Mutating a Nanobody Against a Bacterial eL8-Family Protein

The target is a bacterial ribosomal protein eL8/eL30/eS12/Gadd45 domain-containing protein: MSSEKNRRTANLLSICIKAGKTVRGFDSAVEAVRDGTACCVLTASDSSEKTVKEVGFYCGKFGIRHFRTELSKFDIGRLCGKETGVVAVTDKGFADGFERIISDGSQ

The starting binder is a 116-residue nanobody: EVQLVESGGGLVQPGRSLTLSCAASGFTVSSAGVGWYRQAPGKQRELVAAIVDGQTYYADSVKGRFTISRDNAKNSIYLQMNSLRPEDTALYYCAALDVETYKFYWGQGTQVTVSS

The two are predicted to dock like this:
């Protein structure tokens, strides 16, 4: 996990937020997964094991991609103004971009 | 120090075209998420187009009409605006995220006015 991957993720997330293509927080993200508006879900590097496991369960059930980022809740909070461990991305183009960044260099 | 300077704004009739330019210094545009934003009077600044990680992203309201591009040799980004409409009237800004501080650096803006 390189600082460049974090830079790429932060850059893309900042633009995604400015485009109005995110929903923040566990409950809102799960609702977006259930109603088909989520294209992927991101979890923070310091999200609890329980949170990551639950996000993975809902994403798996509904066929939605789940990516664990190297961005902390604090980093995400600086980008969107509110700390959160879970962000759903509601645009396929952005979701594909996150997949490209996060899958590059393996888990 | 990061500096972004926009140019190319003006008054144009609906249906016409403009090209905006943004010259960057203090960072390399190819290594950053850079984009164009606009702010109409009394409204919040909104994303228009961005280049991030080699990919382009557009606001729904401008898809098919606007094209963002990058010239790495000139450390610059551009916005080609075709089929302009009165609702495109705004102050247009170039911006980049500083990933070390998580602050956006903004240019001064260039005015685009679309009216009959």
């Amino acid at each position: 996990m390189s600082s460049e991957k974090n830079r790429r993720t932060a850059n893309l997330l900042s633009i995604c937020i400015k485009a109005g293509k995110t929903v923040r927080g566990f409950d809102s993200a799960v609702e977006a997964v259930r109603d088909g508006t989520a294209c992927c879900v991101l979890t923070a590097s310091d999200s609890s094991e329980k949170t990551v496991k639950e996000v993975g369960f809902y994403c798996g059930k509904f066929g939605i991609r789940h990516f664990r980022t190297e961005l902390s809740k604090f980093d995400i909070g600086r980008l969107c103004g509110k700390e959160t461990g879970v962000v759903a991305v509601t645009d396929k183009g952005f979701a594909d971009g996150f997949e490209r960044i996060i899958s590059d260099g393996s888990q | 120090e990061v500096q972004l300077v926009e140019s190319g704004g003006g008054l144009v009739q609906p249906g016409r075209s403009l090209t905006l330019s943004c010259a960057a210094s203090g960072f390399t545009v190819s290594s950053a998420g850079v984009g164009w934003y606009r702010q109409a009077p009394g409204k919040q600044r909104e994303l228009v187009a961005a280049i991030v990680d080699g990919q382009t992203y557009y606001a729904d309201s401008v898809k098919g009409r606007f094209t963002i591009s990058r010239d790495n040799a000139k450390n610059s980004i551009y916005l080609q605006m075709n089929s302009l409409r009165p609702e495109d009237t705004a102050l247009y800004y170039c911006a980049a995220l500083d990933v070390e501080t998580y602050k956006f650096y903004w240019g001064q803006g260039t005015q685009v006015t679309v009216s009959s």

The site is mostly helical. Target residues Ala10, Leu12, Ile15, Leu79 and Phe94 offer nonpolar surface, alongside polar Asn11 and Ser14 and positively charged Arg7, Arg8, Lys18, Arg78 and Arg100. Numbering is sequential along each chain, not by an antibody scheme.

All structures and binding outcomes here are computed rather than measured. Each mutant is made from, and compared with, the best design so far, called the incumbent.

Problem: E100Q with T101Q: keep or toss?

Solution: Toss; predicted binding worsens. In the binder's CDR3, Thr101 makes a backbone hydrogen bond to target Arg78, which Glu100 only grazes. Neither glutamine keeps a steady contact, and binder Leu97 loses target Leu79, suggesting that the loop settles differently.

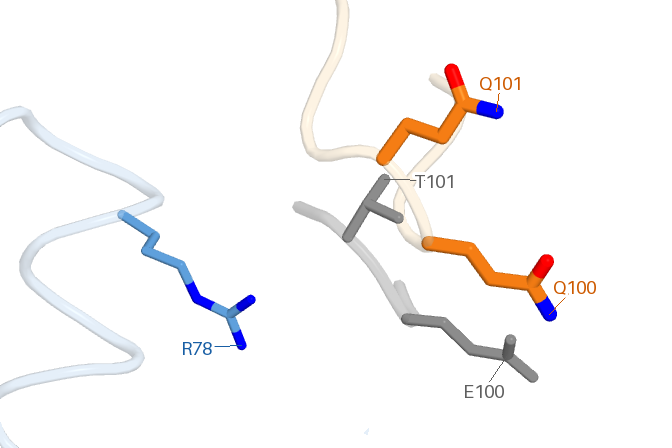
T101Q and E100Q near target Arg78, with old side chains gray, new ones orange and target residues blue. Each close-up shows one of several predicted models, with close polar atoms joined by dashes; a bond that most other predictions lack is treated as absent in the text.

Problem: With G33Q and F104H, would the binder be expected to hold on more firmly?

Solution: No, far less firmly, and it cannot be placed reliably. Binder Phe104 lies against target Ser14 and Lys18, while binder Gly33 skims target Asn11. Histidine is more polar and glutamine needs more room, so either could be responsible.

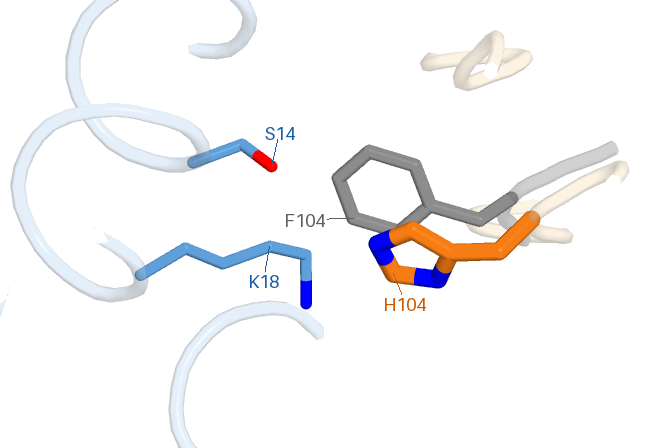
F104H beside target Ser14 and Lys18.

Problem: For E100Y with T101W, which way does predicted binding move?

Solution: Sharply downward. No convincing binding arrangement remains. Two bulky rings may not fit where the binder's backbone approaches target Arg78.

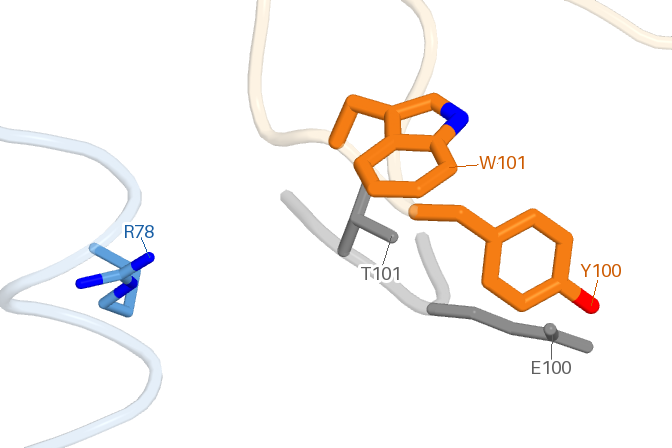
T101W and E100Y near target Arg78.

Problem: What happens to binding if we go with A50W and Y102I?

Solution: It is predicted to get much weaker. Binder Ala50 meets target Ile15, and binder Tyr102 covers target Ala10, Asp75, Arg78 and Leu79. The mutant finds no clear placement, perhaps through crowding by tryptophan, loss of the broad tyrosine ring, or both.

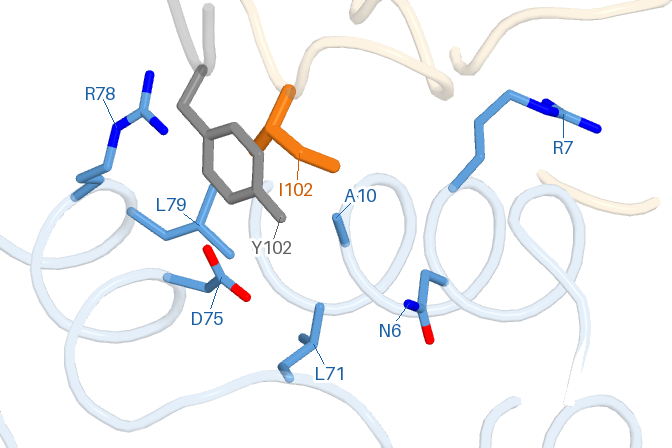
Y102I, overlaid on the incumbent's pose, among target Ala10, Asp75, Arg78 and Leu79.

Problem: D53L: keep or toss?

Solution: Either; predicted binding is about the same, and the incumbent stays. In CDR2, leucine gives up Asp53's salt bridge to target Arg8 but still touches target Arg8 and Ile101. Other contacts come and go, so the bridge may be dispensable or its loss offset.

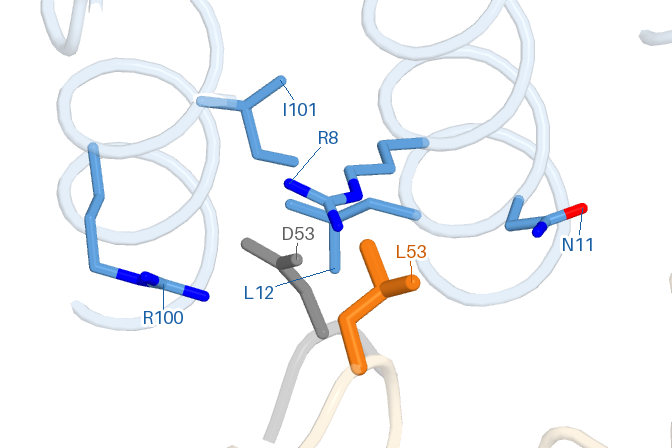
D53L near target Arg8, Arg100 and Ile101.

Problem: Would Y57E with L97Y give a firmer predicted hold?

Solution: No, a far looser one, with no dependable pose. Binder Tyr57 rests on target Leu12 and Phe94, and binder Leu97 sits among target Ala10, Asn11, Ser14 and Leu79. The mutations bring a charge and a hydroxyl toward these partly nonpolar surfaces, where burial could be costly.

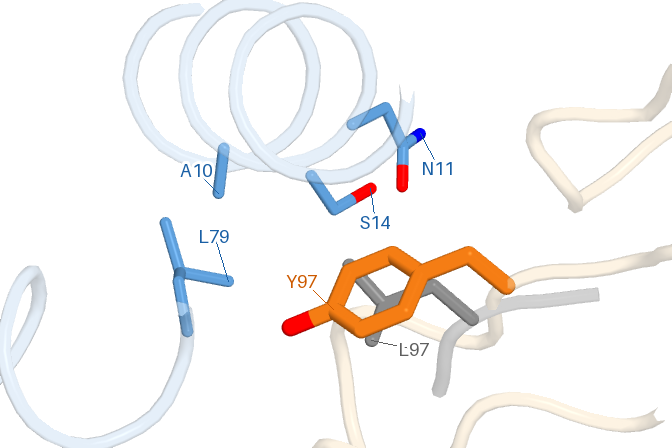
L97Y among target Ala10, Asn11, Ser14 and Leu79.

Problem: For T101Y alone, what is the direction of any change?

Solution: Downward: modelled binding deteriorates. Tyrosine loses the backbone hydrogen bond to target Arg78 and finds no lasting partner, while binder Leu97 again loses target Leu79. Together with the glutamine and tryptophan mutants, this suggests that Thr101 supports the loop's shape.

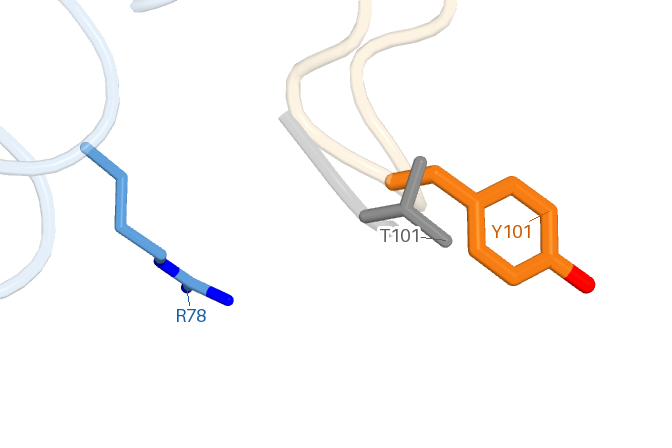
T101Y beside target Arg78.

Problem: What happens if we combine D53L and Y57W?

Solution: Predicted binding weakens greatly, and the binder's position becomes uncertain. Since D53L alone changes little, suspicion falls on tryptophan, possibly too large beside target Leu12 and Phe94, though a joint effect remains possible.

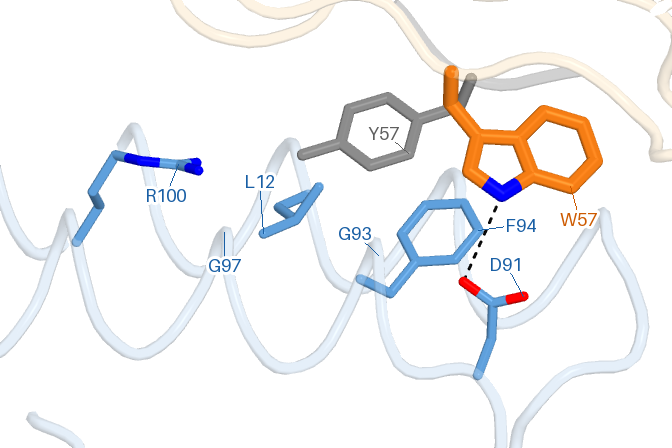
Y57W near target Leu12, Gly93 and Phe94.

Problem: S31T with Y57N: keep or toss?

Solution: Keep; predicted binding improves, making this the incumbent. In CDR1, residue 31's backbone hydrogen bond moves from target Arg7 to Asn11. Binder Asn57 gives up tyrosine's contacts and merely brushes target Gly93. Framework Leu47 and Trp106 gain target Phe94 and Lys18 respectively, while binder Ala50 loses target Ile15. Similar shifts accompany the neutral D53L, so they do not by themselves explain the gain.

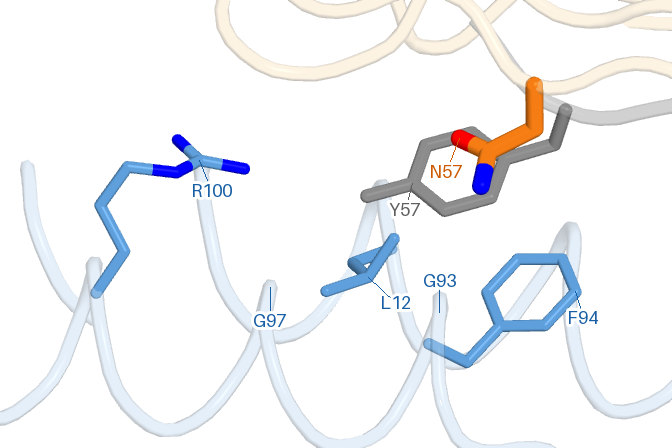
Y57N near target Leu12, Gly93 and Phe94.

Problem: With G33N and N57S, would we expect a firmer grip?

Solution: No, a much weaker one, without a trustworthy pose. In the incumbent, Gly33 makes a backbone hydrogen bond to target Asn11, and a side chain might obstruct that approach. Binder Asn57 has little contact to lose, but its mutation is not tested separately.

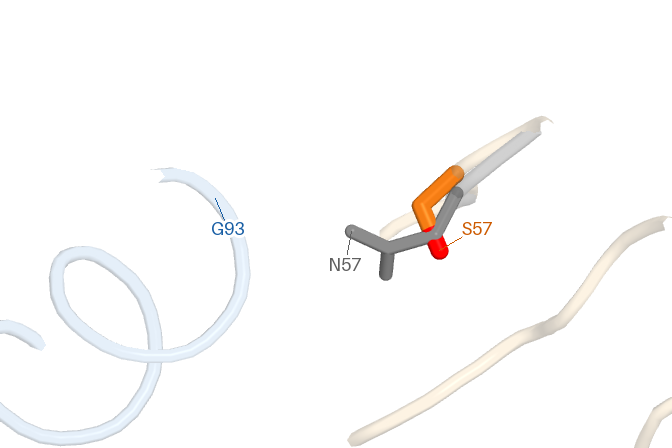
N57S, overlaid on the incumbent's pose, near target Gly93.

Problem: For Y102E, which way does computed binding go?

Solution: Steeply downward. Glutamate forms a salt bridge with target Arg78 but sacrifices the ring's packing across target Ala10, Asp75, Arg78 and Leu79. The binder shifts, and its Trp106 leaves target Lys18. Pairing charges apparently cannot replace that broad surface.

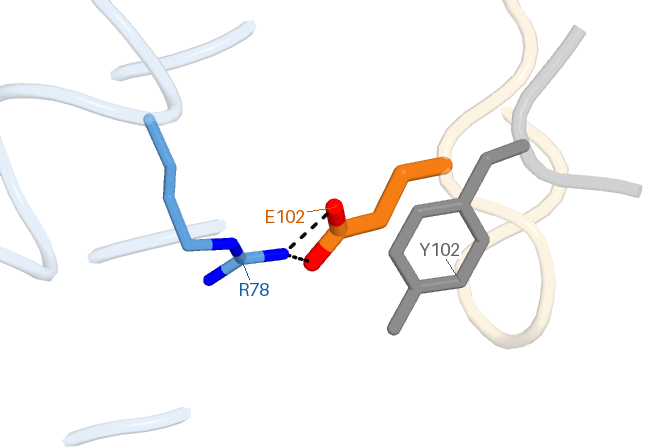
Y102E beside target Arg78, with the incumbent overlaid on the mutant's pose.

Problem: What happens to binding with N57T and L97F?

Solution: It is predicted to improve, and both mutations carry forward. Binder Thr57 has no steady partner, while Phe97 keeps leucine's target neighbours, Ala10, Asn11, Ser14 and Leu79. The larger nonpolar ring may fill this space better, although neither mutation is isolated.

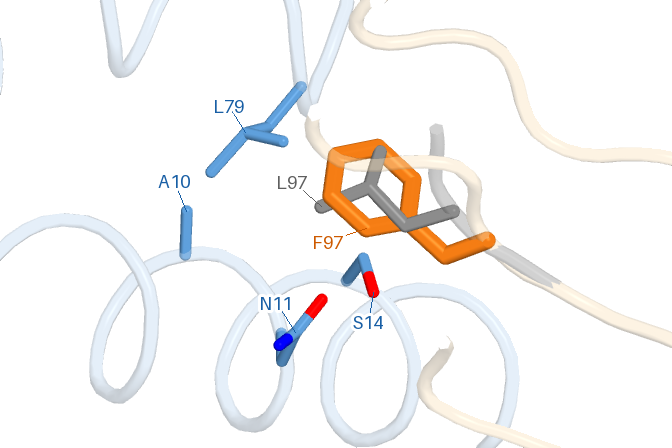
L97F among target Ala10, Asn11, Ser14 and Leu79.

Problem: T31S with F97L: keep or toss?

Solution: Toss; modelled binding worsens. Binder Ser31 and Gly33 gain backbone hydrogen bonds to target Asn11, and Leu97 touches the same residues as phenylalanine. The contacts do not explain the decline, but it is consistent with the ring fitting more snugly.

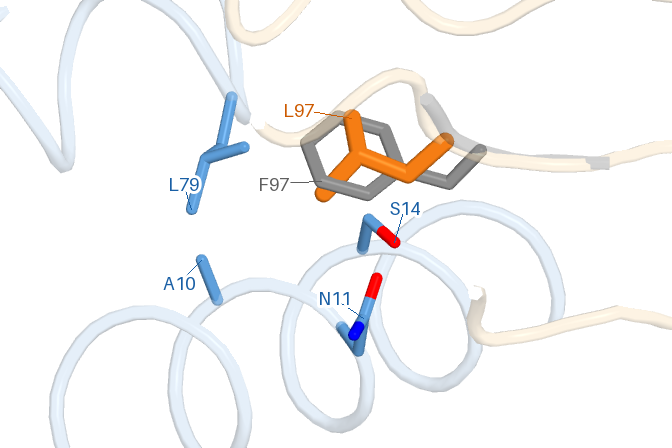
F97L among target Ala10, Asn11, Ser14 and Leu79.

Problem: Would V99Y be expected to make the binder hold more firmly?

Solution: Yes, more firmly, and this mutant becomes the incumbent. Binder Val99 reaches only target Arg7, whereas tyrosine spans Asn6, Arg7 and Ala10 along the target helix. Binder Tyr102 also gains a hydrogen bond to the backbone of target Asp75. This mutation earns the credit alone, probably through wider coverage.

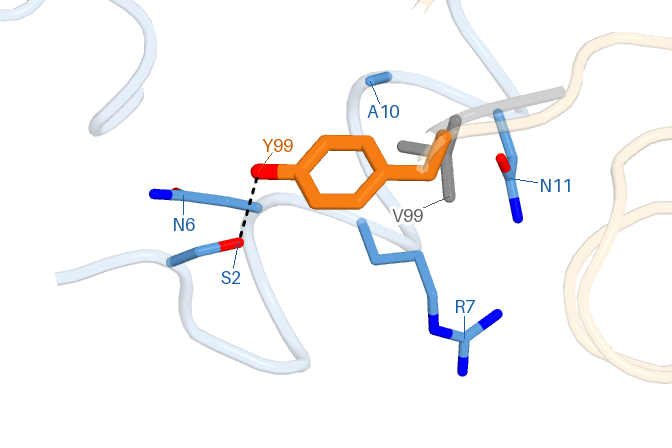
V99Y beside target Asn6, Arg7 and Ala10.

Problem: For V52Y, what is the direction of any change?

Solution: Downward: predicted binding deteriorates. In CDR2, Val52 nestles among target Asn11, Leu12 and Ile15, but tyrosine retains only Leu12. A compact, branched side chain seems to suit this spot better than a long ring.

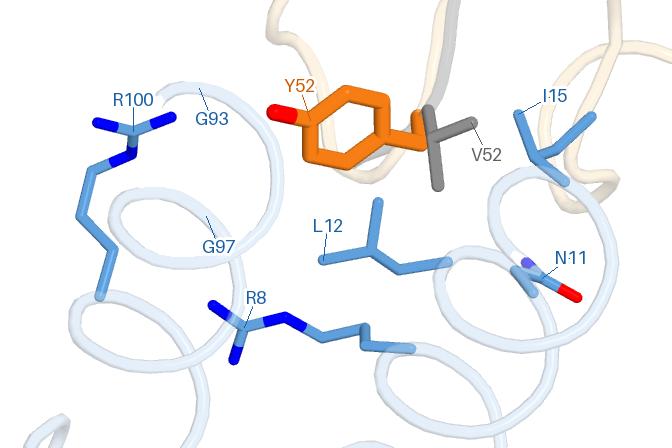
V52Y near target Asn11, Leu12 and Ile15.

Problem: What happens if we go with T57D and F97Y?

Solution: Computed binding gets far weaker, and no credible pose emerges. Tyrosine adds a hydroxyl near target Ala10 and Leu79, while aspartate adds charge where threonine has no stable contact. As with Y57E and L97Y, the acid and the tyrosine arrive together, so we cannot separate their effects.

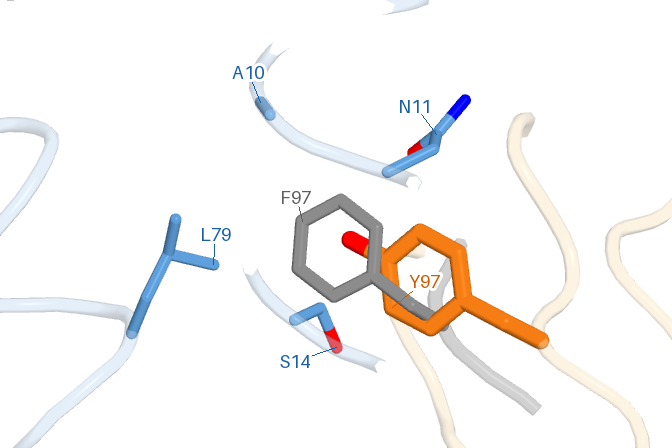
F97Y among target Ala10, Asn11, Ser14 and Leu79.

The best design carries S31T, Y57T, L97F and V99Y. It is predicted to bind far better than the starting nanobody, with a confidently modelled interface.

Its sequence is: EVQLVESGGGLVQPGRSLTLSCAASGFTVSTAGVGWYRQAPGKQRELVAAIVDGQTTYADSVKGRFTISRDNAKNSIYLQMNSLRPEDTALYYCAAFDYETYKFYWGQGTQVTVSS

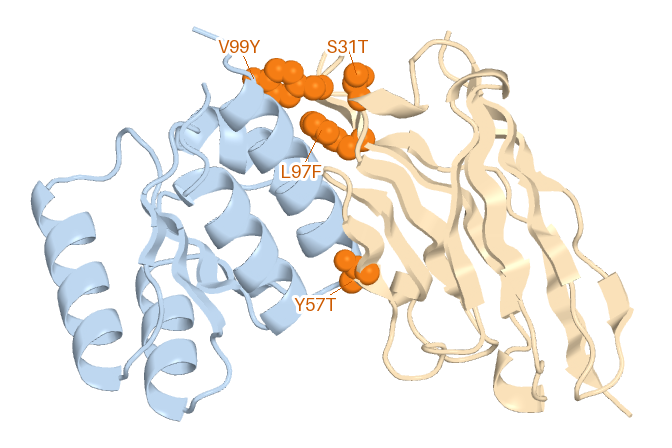
The final complex, with the target pale blue, the binder pale orange and side chains that differ from the start as orange spheres.

What does this target want from a binder? The predictions favor an aromatic CDR3: Phe97 against target Ala10, Asn11, Ser14 and Leu79, Tyr99 along target Asn6 and Arg7, Tyr102 across target Asp75 and Arg78, and Phe104 by target Ile15 and Lys18. Framework Tyr37, Leu47 and Trp106 extend that surface. Binder Asp53 pairs with target Arg8 and Arg100, although leucine does about as well there in the starting design.

Elsewhere on the binder, the predictions favor modest side chains: Val52 and Thr101 and, on evidence from paired mutations only, Thr31, Gly33, Ala50 and a small neutral residue such as Thr57. They disfavor tyrosine at 52 or 101, glutamate in place of the ring at 102, an acid at 57 together with tyrosine at 97, and probably tryptophan at 57.